# Reshaping a nanobody against a Metarhizium CFEM protein

The surface this nanobody covers combines strands with loops, and hydrophobic side chains with charged ones. It belongs to an extracellular membrane CFEM domain-containing protein from Metarhizium, and the sequence shown may be just one domain.

Target: MASRCKNNEQWSTTPTDLAAMHASIVAIALALLKGTMAGYAEVCLNKDRGCIDYRVTKDCCAAVGGQQHFEERSHICISNDLCEGNGVNIGAMVNCCEARGAGSRELPYSGFCSATEVPPRC

Starting nanobody: EVQLVESGGGLVQPGGSLTLSCAASGSVSNIHVMAWYRQAPGKKRELVAGIFDNGIASYADSVKGRFTISRDNAKNSVYLQMNSLRAEDTAVYYCAVNLEVLIPDIHWGQGTLVTVSS

Modelled complex:
Amino acid sequence: MASRCKNNEQWSTTPTDLAAMHASIVAIALALLKGTMAGYAEVCLNKDRGCIDYRVTKDCCAAVGGQQHFEERSHICISNDLCEGNGVNIGAMVNCCEARGAGSRELPYSGFCSATEVPPRC
Amino acid sequence: EVQLVESGGGLVQPGGSLTLSCAASGSVSNIHVMAWYRQAPGKKRELVAGIFDNGIASYADSVKGRFTISRDNAKNSVYLQMNSLRAEDTAVYYCAVNLEVLIPDIHWGQGTLVTVSS
Repeated sequence: MASRCKNNEQWSTTPTDLAAMHASIVAIALALLKGTMAGYAEVCLNKDRGCIDYRVTKDCCAAVGGQQHFEERSHICISNDLCEGNGVNIGAMVNCCEARGAGSRELPYSGFCSATEVPPRC
Repeated sequence: EVQLVESGGGLVQPGGSLTLSCAASGSVSNIHVMAWYRQAPGKKRELVAGIFDNGIASYADSVKGRFTISRDNAKNSVYLQMNSLRAEDTAVYYCAVNLEVLIPDIHWGQGTLVTVSS
């Protein structure tokens, strides 16, 4: 009876009409690959330990302009869009983590608004 | 153990309004997400609206602008205000909660029937 949150079928790899993207195809594809990628969850990582850096993740989650919020118990930046899962500005999070000397990781959706493969907290 | 008690379902005319309520009790201290799902006959259960413990709400496209979700964390309760009801809103509405992000701890109510008919 678990609710199904369907994020894995609709993410950024499926343009529906490539033939209509004439002179702007490269510009649109680059934007989709760089700064417009949206995702379910993101964390900043301590580069030496590979664990979630609480302060950097929290500050970056608040600072970048996404539909996202920091979840205090798990220390992850998570989408405000519960089960449709595309609120986190992944590219901006990656840039913010890196600017503060951290690594980063996008977290997979695990159903019913949860995440999997979550690194340990530092 | 967690128990969910739903109320507020019933029969209503098209264009009408209804408020659903759900109270969580038992071994709850912090509920990550409280949500309403619905299932019409012959259809899959679908998310209607959900709300995080910080008050951020999310809605299915089909109900945006007509439904409002809210929660009262002190009472462990979630509410669904349904306005401008349509025949296609007819369904059994289920309250659901997920207690945790990392290890889902999901509980469901028994459902309350909403019928929109002239």

Every structure and change in binding here is a computer prediction, not a measurement. Numbering runs sequentially along each chain, without an antibody scheme, and residues are the nanobody's unless marked as the target's. Each variant is made from and compared with the template, the best design so far.

## Variant 1

I31 in CDR1 grazes target R73, I56 in CDR2 rests on target H69 and N80, and A96 in CDR3 has no lasting target contact. What do I31->V, I56->L and A96->S do together?

The modelled interaction gets weaker, so the starting design remains the template. No reliable pose emerges to show which substitution is responsible.

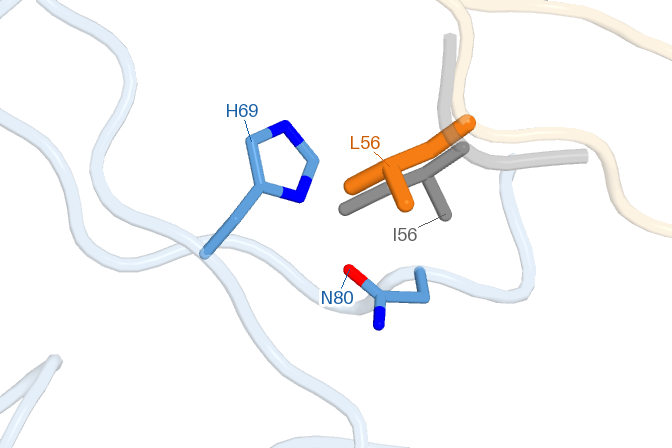
I56->L beside target H69 and N80, with the old side chain gray, the new one orange and target residues blue. The close-ups each come from a single predicted structure, whose polar contacts are dashed; a bond that most other predictions lack is treated as absent in the text.

## Variant 2

D105 in CDR3 makes no steady contact with the target. Does D105->E matter?

This variant is expected to be a stronger binder and becomes the template. E105 has no steady partner either, but H32 gains a hydrogen bond to the backbone of target C113, V33 packs against that cysteine, and V101 forms a backbone-to-backbone hydrogen bond with target A115. The longer acid may act indirectly, through the shape of CDR3.

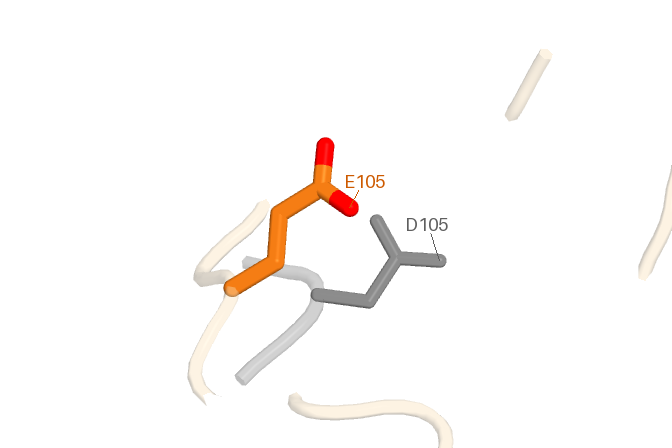
D105->E, with the old binder overlaid on the new pose and no target residue near enough to draw.

## Variant 3

N30 in CDR1 hydrogen-bonds through its backbone to target R73, A57 in CDR2 has no steady target partner, and E100 in CDR3 brushes target R73 and S114. What follows from N30->Y, A57->T and E100->D?

The modelled interaction gets stronger, and all three are kept. Y30 lies against target R73 and hydrogen-bonds to target E71, while T57 and D100 only graze target N80 and S114, respectively. An aromatic ring suits arginine's flat charged group, which may offset D53's lost salt bridge to target R73, though no substitution is tested alone.

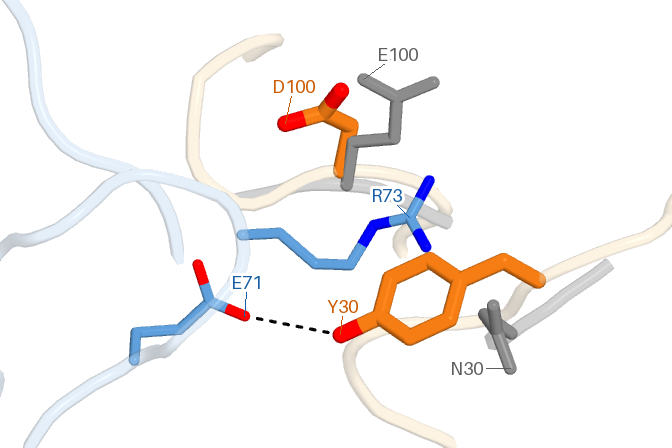
N30->Y and E100->D with target E71 and R73.

## Variant 4

V33 in CDR1 touches target L82 and C113, and I56 covers target H69 and N80. How does V33->F with I56->V fare?

A weaker binder is expected, and the template stands. F33 meets target C83 and C113, and V56 keeps both partners. However, framework L47 leaves target C83, and S58 in CDR2 loses its packing and hydrogen bond with target L82. These neighbouring losses may explain the decline.

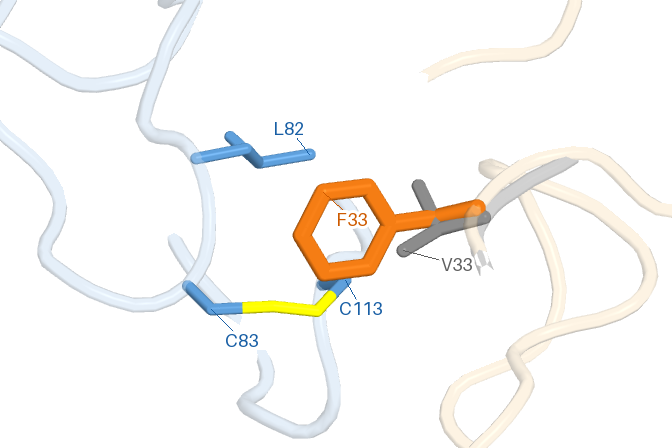
V33->F with target L82, C83 and C113.

## Variant 5

Y30 engages target E71 and R73, F52 in CDR2 sits among target H69, I78, N80 and L82, and P104 in CDR3 skims target S110 and S114. What happens with Y30->V, F52->R and P104->Y?

The modelled interaction gets much weaker, and the variant is dropped. Its pose is uncertain. Putting a charge into F52's partly hydrophobic site is a plausible cause, but the other substitutions may contribute.

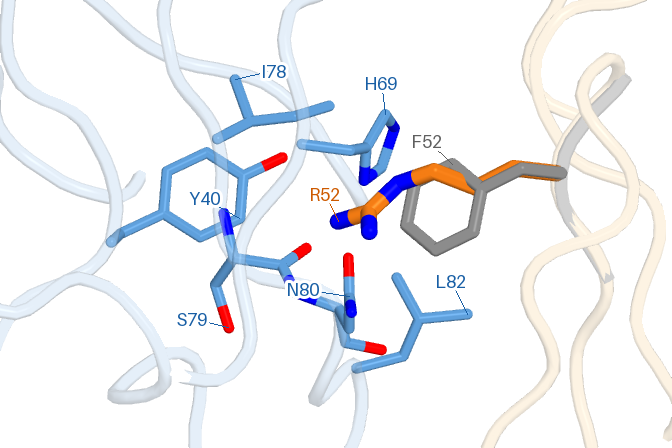
F52->R overlaid on the earlier pose, near target H69, I78, N80 and L82.

## Variant 6

With Y30 still on target E71 and R73, and P104 just reaching target S110 and S114, what do Y30->D and P104->F bring?

This design is expected to be a far weaker binder and is set aside. D30 makes a backbone hydrogen bond to target R73, D53 regains its salt bridge, and F104 lies on target S110, G111 and S114. Yet F52 loses target I78 and V101 loses target I76, suggesting that the new contacts cannot replace hydrophobic packing.

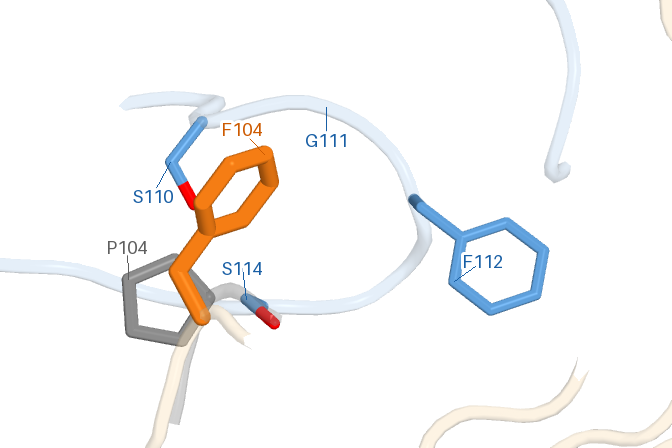
P104->F with target S110, G111, F112 and S114, the old binder overlaid on the new pose.

## Variant 7

H32 in CDR1 hydrogen-bonds to the backbone of target C113, and V33 touches target L82 and C113. What comes of pairing H32->L with V33->F?

The modelled interaction gets stronger, making this the template. The pose shifts: L32 rests on target E71, F33 and N98 in CDR3 meet target L82, and L47 moves from target L82 and C83 to target D81 and E84. Y30 loses its hydrogen bond to target E71. Since F33 also appears in variant 4, its value may depend on the accompanying substitution.

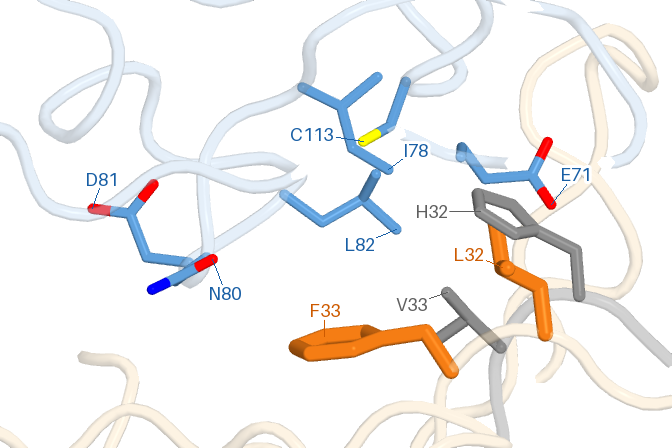
V33->F and H32->L near target E71, I78, L82 and C113.

## Variant 8

F33 leans on target L82, while V101 in CDR3 touches target Y109 and pairs backbones with target A115. How do F33->E and V101->L compare?

A much weaker binder is expected, so neither is kept. E33 still meets target L82, and L101 keeps the backbone bond while contacting target E71 and I78. N98 leaves target L82, and the template's salt bridge between D100 and target R73 breaks. A carboxylate probably makes a poor partner for leucine, although L101 may also be costly.

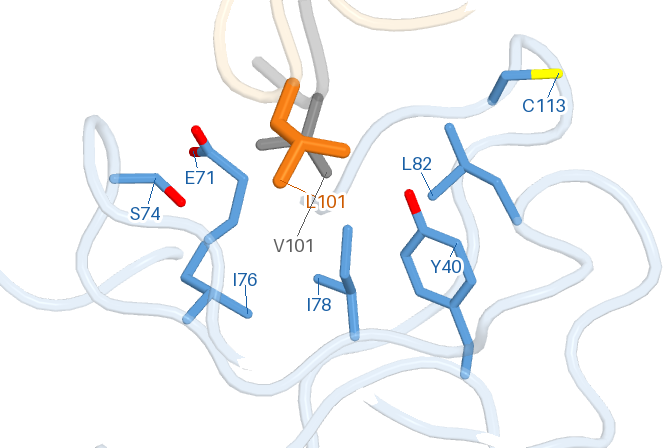
V101->L near target E71, S74, I76 and I78.

## Variant 9

I56 spans target H69 and N80. What does I56->S do by itself?

The modelled interaction gets far weaker, and isoleucine stays. S56 reaches only target N80. L47 and S58 lose target D81 and N98 loses target L82, although F33 and N98 find new contacts. Small, polar serine apparently cannot cover the histidine ring or support the surrounding packing.

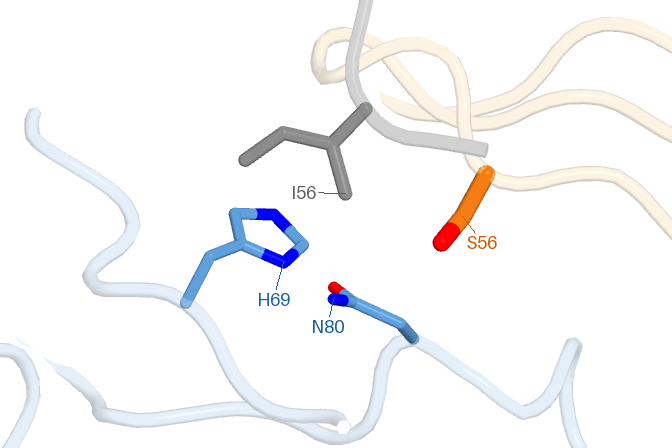
I56->S with target H69 and N80.

## Variant 10

Y30 lies against target R73, and V101 contacts target Y109 and A115. What is the effect of Y30->R and V101->E?

The variant is expected to be a much weaker binder and is discarded. It has no dependable pose, so repulsion is only a guess: R30 could approach target R73, and E101 could approach target E71.

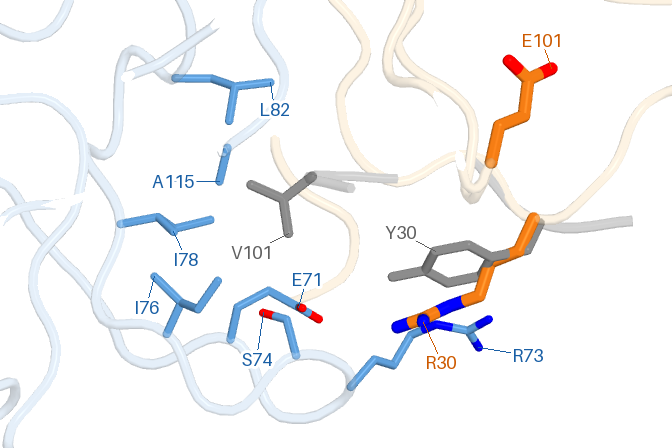
V101->E and Y30->R overlaid on the earlier pose, near target E71, R73, I76 and A115.

## Variant 11

I106 in CDR3 sits against target F112 and C113. What does I106->M change?

The modelled interaction gets much weaker, leaving the template in place. M106 keeps both partners, but D100 loses its salt bridge to target R73, and D53 nears the like charge of target E71. Flexible methionine may hold the pose less well than branched isoleucine, though its own contacts do not explain the loss.

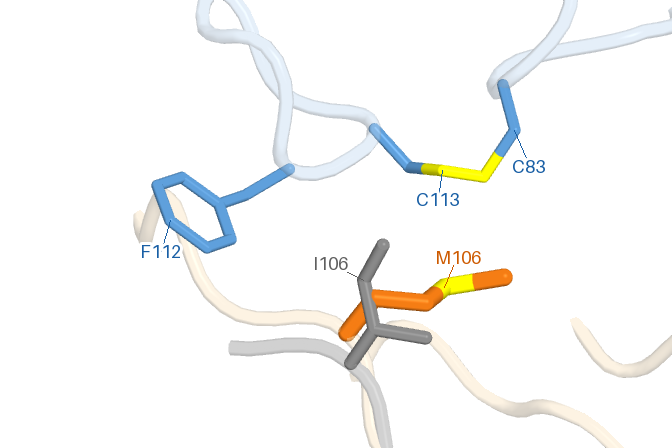
I106->M with target C83, F112 and C113.

## Variant 12

F52 touches target H69, I78, N80 and L82, S58 meets target N80 and D81, and V101 contacts target Y109 and A115. Where do F52->I, S58->G and V101->Y lead?

The result is expected to be a far weaker binder and is not kept. It cannot be placed reliably on the target. Losing the ring at 52, loosening the backbone at 58 or crowding at 101 could each contribute.

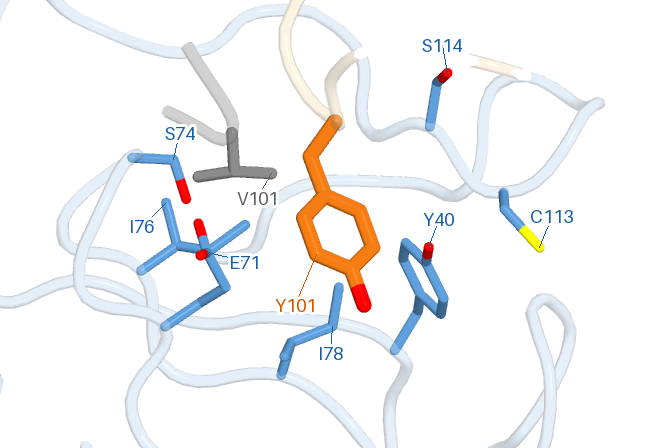
V101->Y near target Y40, E71, I76 and I78.

## Variant 13

Y30 rests on target R73 and F33 on target L82. What happens under Y30->D and F33->A?

The modelled interaction gets weaker, so both rings stay. D30 bonds through its backbone to target R73, and A33 touches target F112. Among other rearrangements, L47 gains target L82 as N98 loses it, I106 leaves target C113, and D53 approaches target E71. The smaller side chains probably support the template's packing less well.

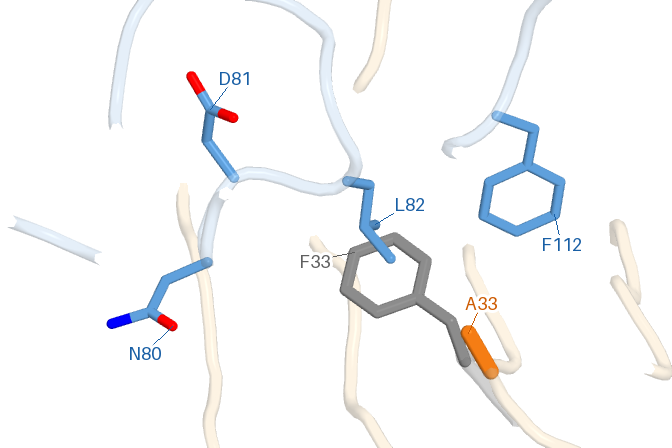
F33->A with target N80, D81, L82 and F112.

## Variant 14

L32 contacts target E71, and I103 in CDR3 brushes target S114. How does L32->F with I103->T turn out?

A far weaker binder is expected, and the template is unchanged. Both residues keep their partners, and F33 and S58 gain contacts. However, L47 loses target D81 and E84, F52 loses target I78, and D53 nears target E71. The bulkier ring may displace the nanobody, though T103 cannot be excluded.

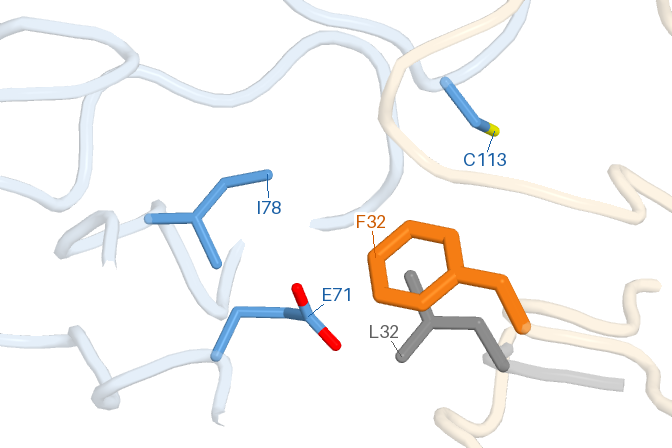
L32->F with target E71, I78 and C113.

## Variant 15

P104 skims target S110, F112 and S114, while I106 presses on target F112 and C113. What do P104->Y and I106->Y produce?

The modelled interaction gets much weaker, and neither is retained. Y104 packs against all three of proline's neighbours, but Y106 merely grazes target F112. L47 loses target D81, and D100's salt bridge disappears. Two large rings may distort how CDR3 sits.

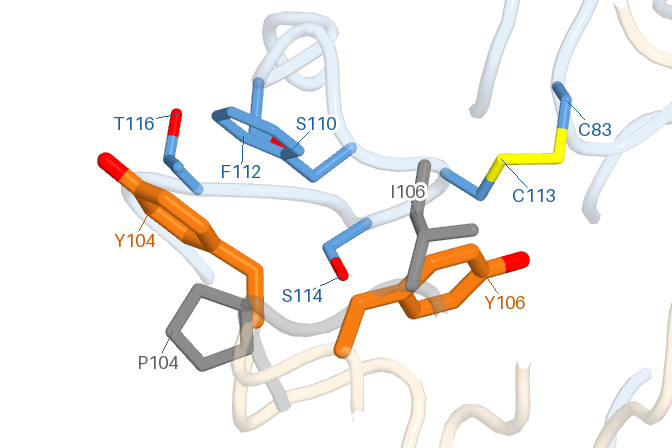
P104->Y and I106->Y near target S110, F112, C113 and S114.

## Variant 16

P104 makes only light contact with target S110, F112 and S114. What does P104->R do alone?

This variant is expected to be a much weaker binder, so proline stays. R104 brushes the same residues plus target T116, while D100 loses its salt bridge and I106 loses target C113. Proline's constrained backbone may organize CDR3, which would also fit the results with phenylalanine and tyrosine here.

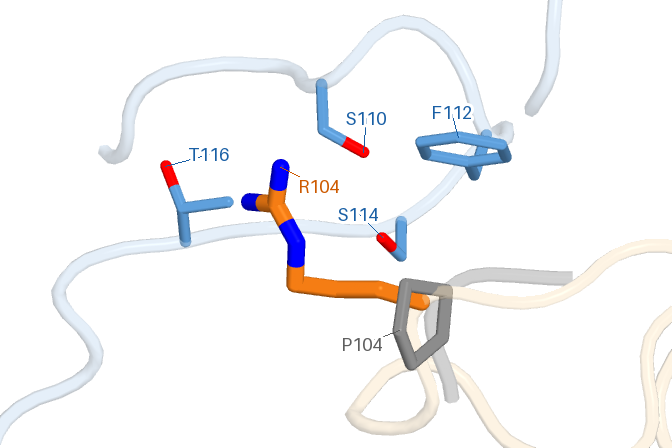
P104->R with target S110, F112, S114 and T116.

## What this target wants

The best design is variant 7, carrying N30->Y, H32->L, V33->F, A57->T, E100->D and D105->E. Its interface is confidently modelled, and it is expected to be a much stronger binder than the start.

Final nanobody: EVQLVESGGGLVQPGGSLTLSCAASGSVSYILFMAWYRQAPGKKRELVAGIFDNGITSYADSVKGRFTISRDNAKNSVYLQMNSLRAEDTAVYYCAVNLDVLIPEIHWGQGTLVTVSS

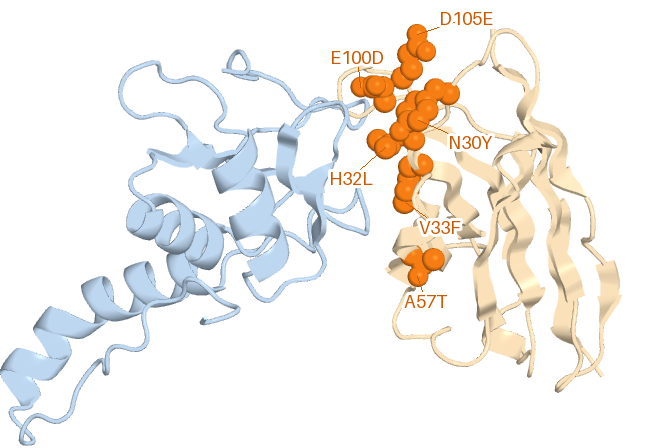
The final complex, with the target pale blue, the binder pale orange and side chains that differ from the start as orange spheres.

The predictions favor hydrophobic cover over target H69, I78, N80 and L82, supplied by aromatic F33 and F52 and branched I56, with L47, S58 and N98 alongside. Target R73 is met by Y30's ring and D100's negative charge, and target E71 by neutral L32. In CDR3, they favor compact V101 bonded to the backbone of target A115, L102 against target S74, rigid P104, glutamate at 105, and I106 against target F112 and C113.

Only the preferences at 56, 104, 105 and 106 rest on single substitutions. The predictions argue against serine at 56 and against replacing P104 or I106, and more tentatively against charges at 30, 33, 52 and 101 or extra bulk at 32 and 101. A new local contact often comes with losses elsewhere, so each substitution is best judged across the whole interface.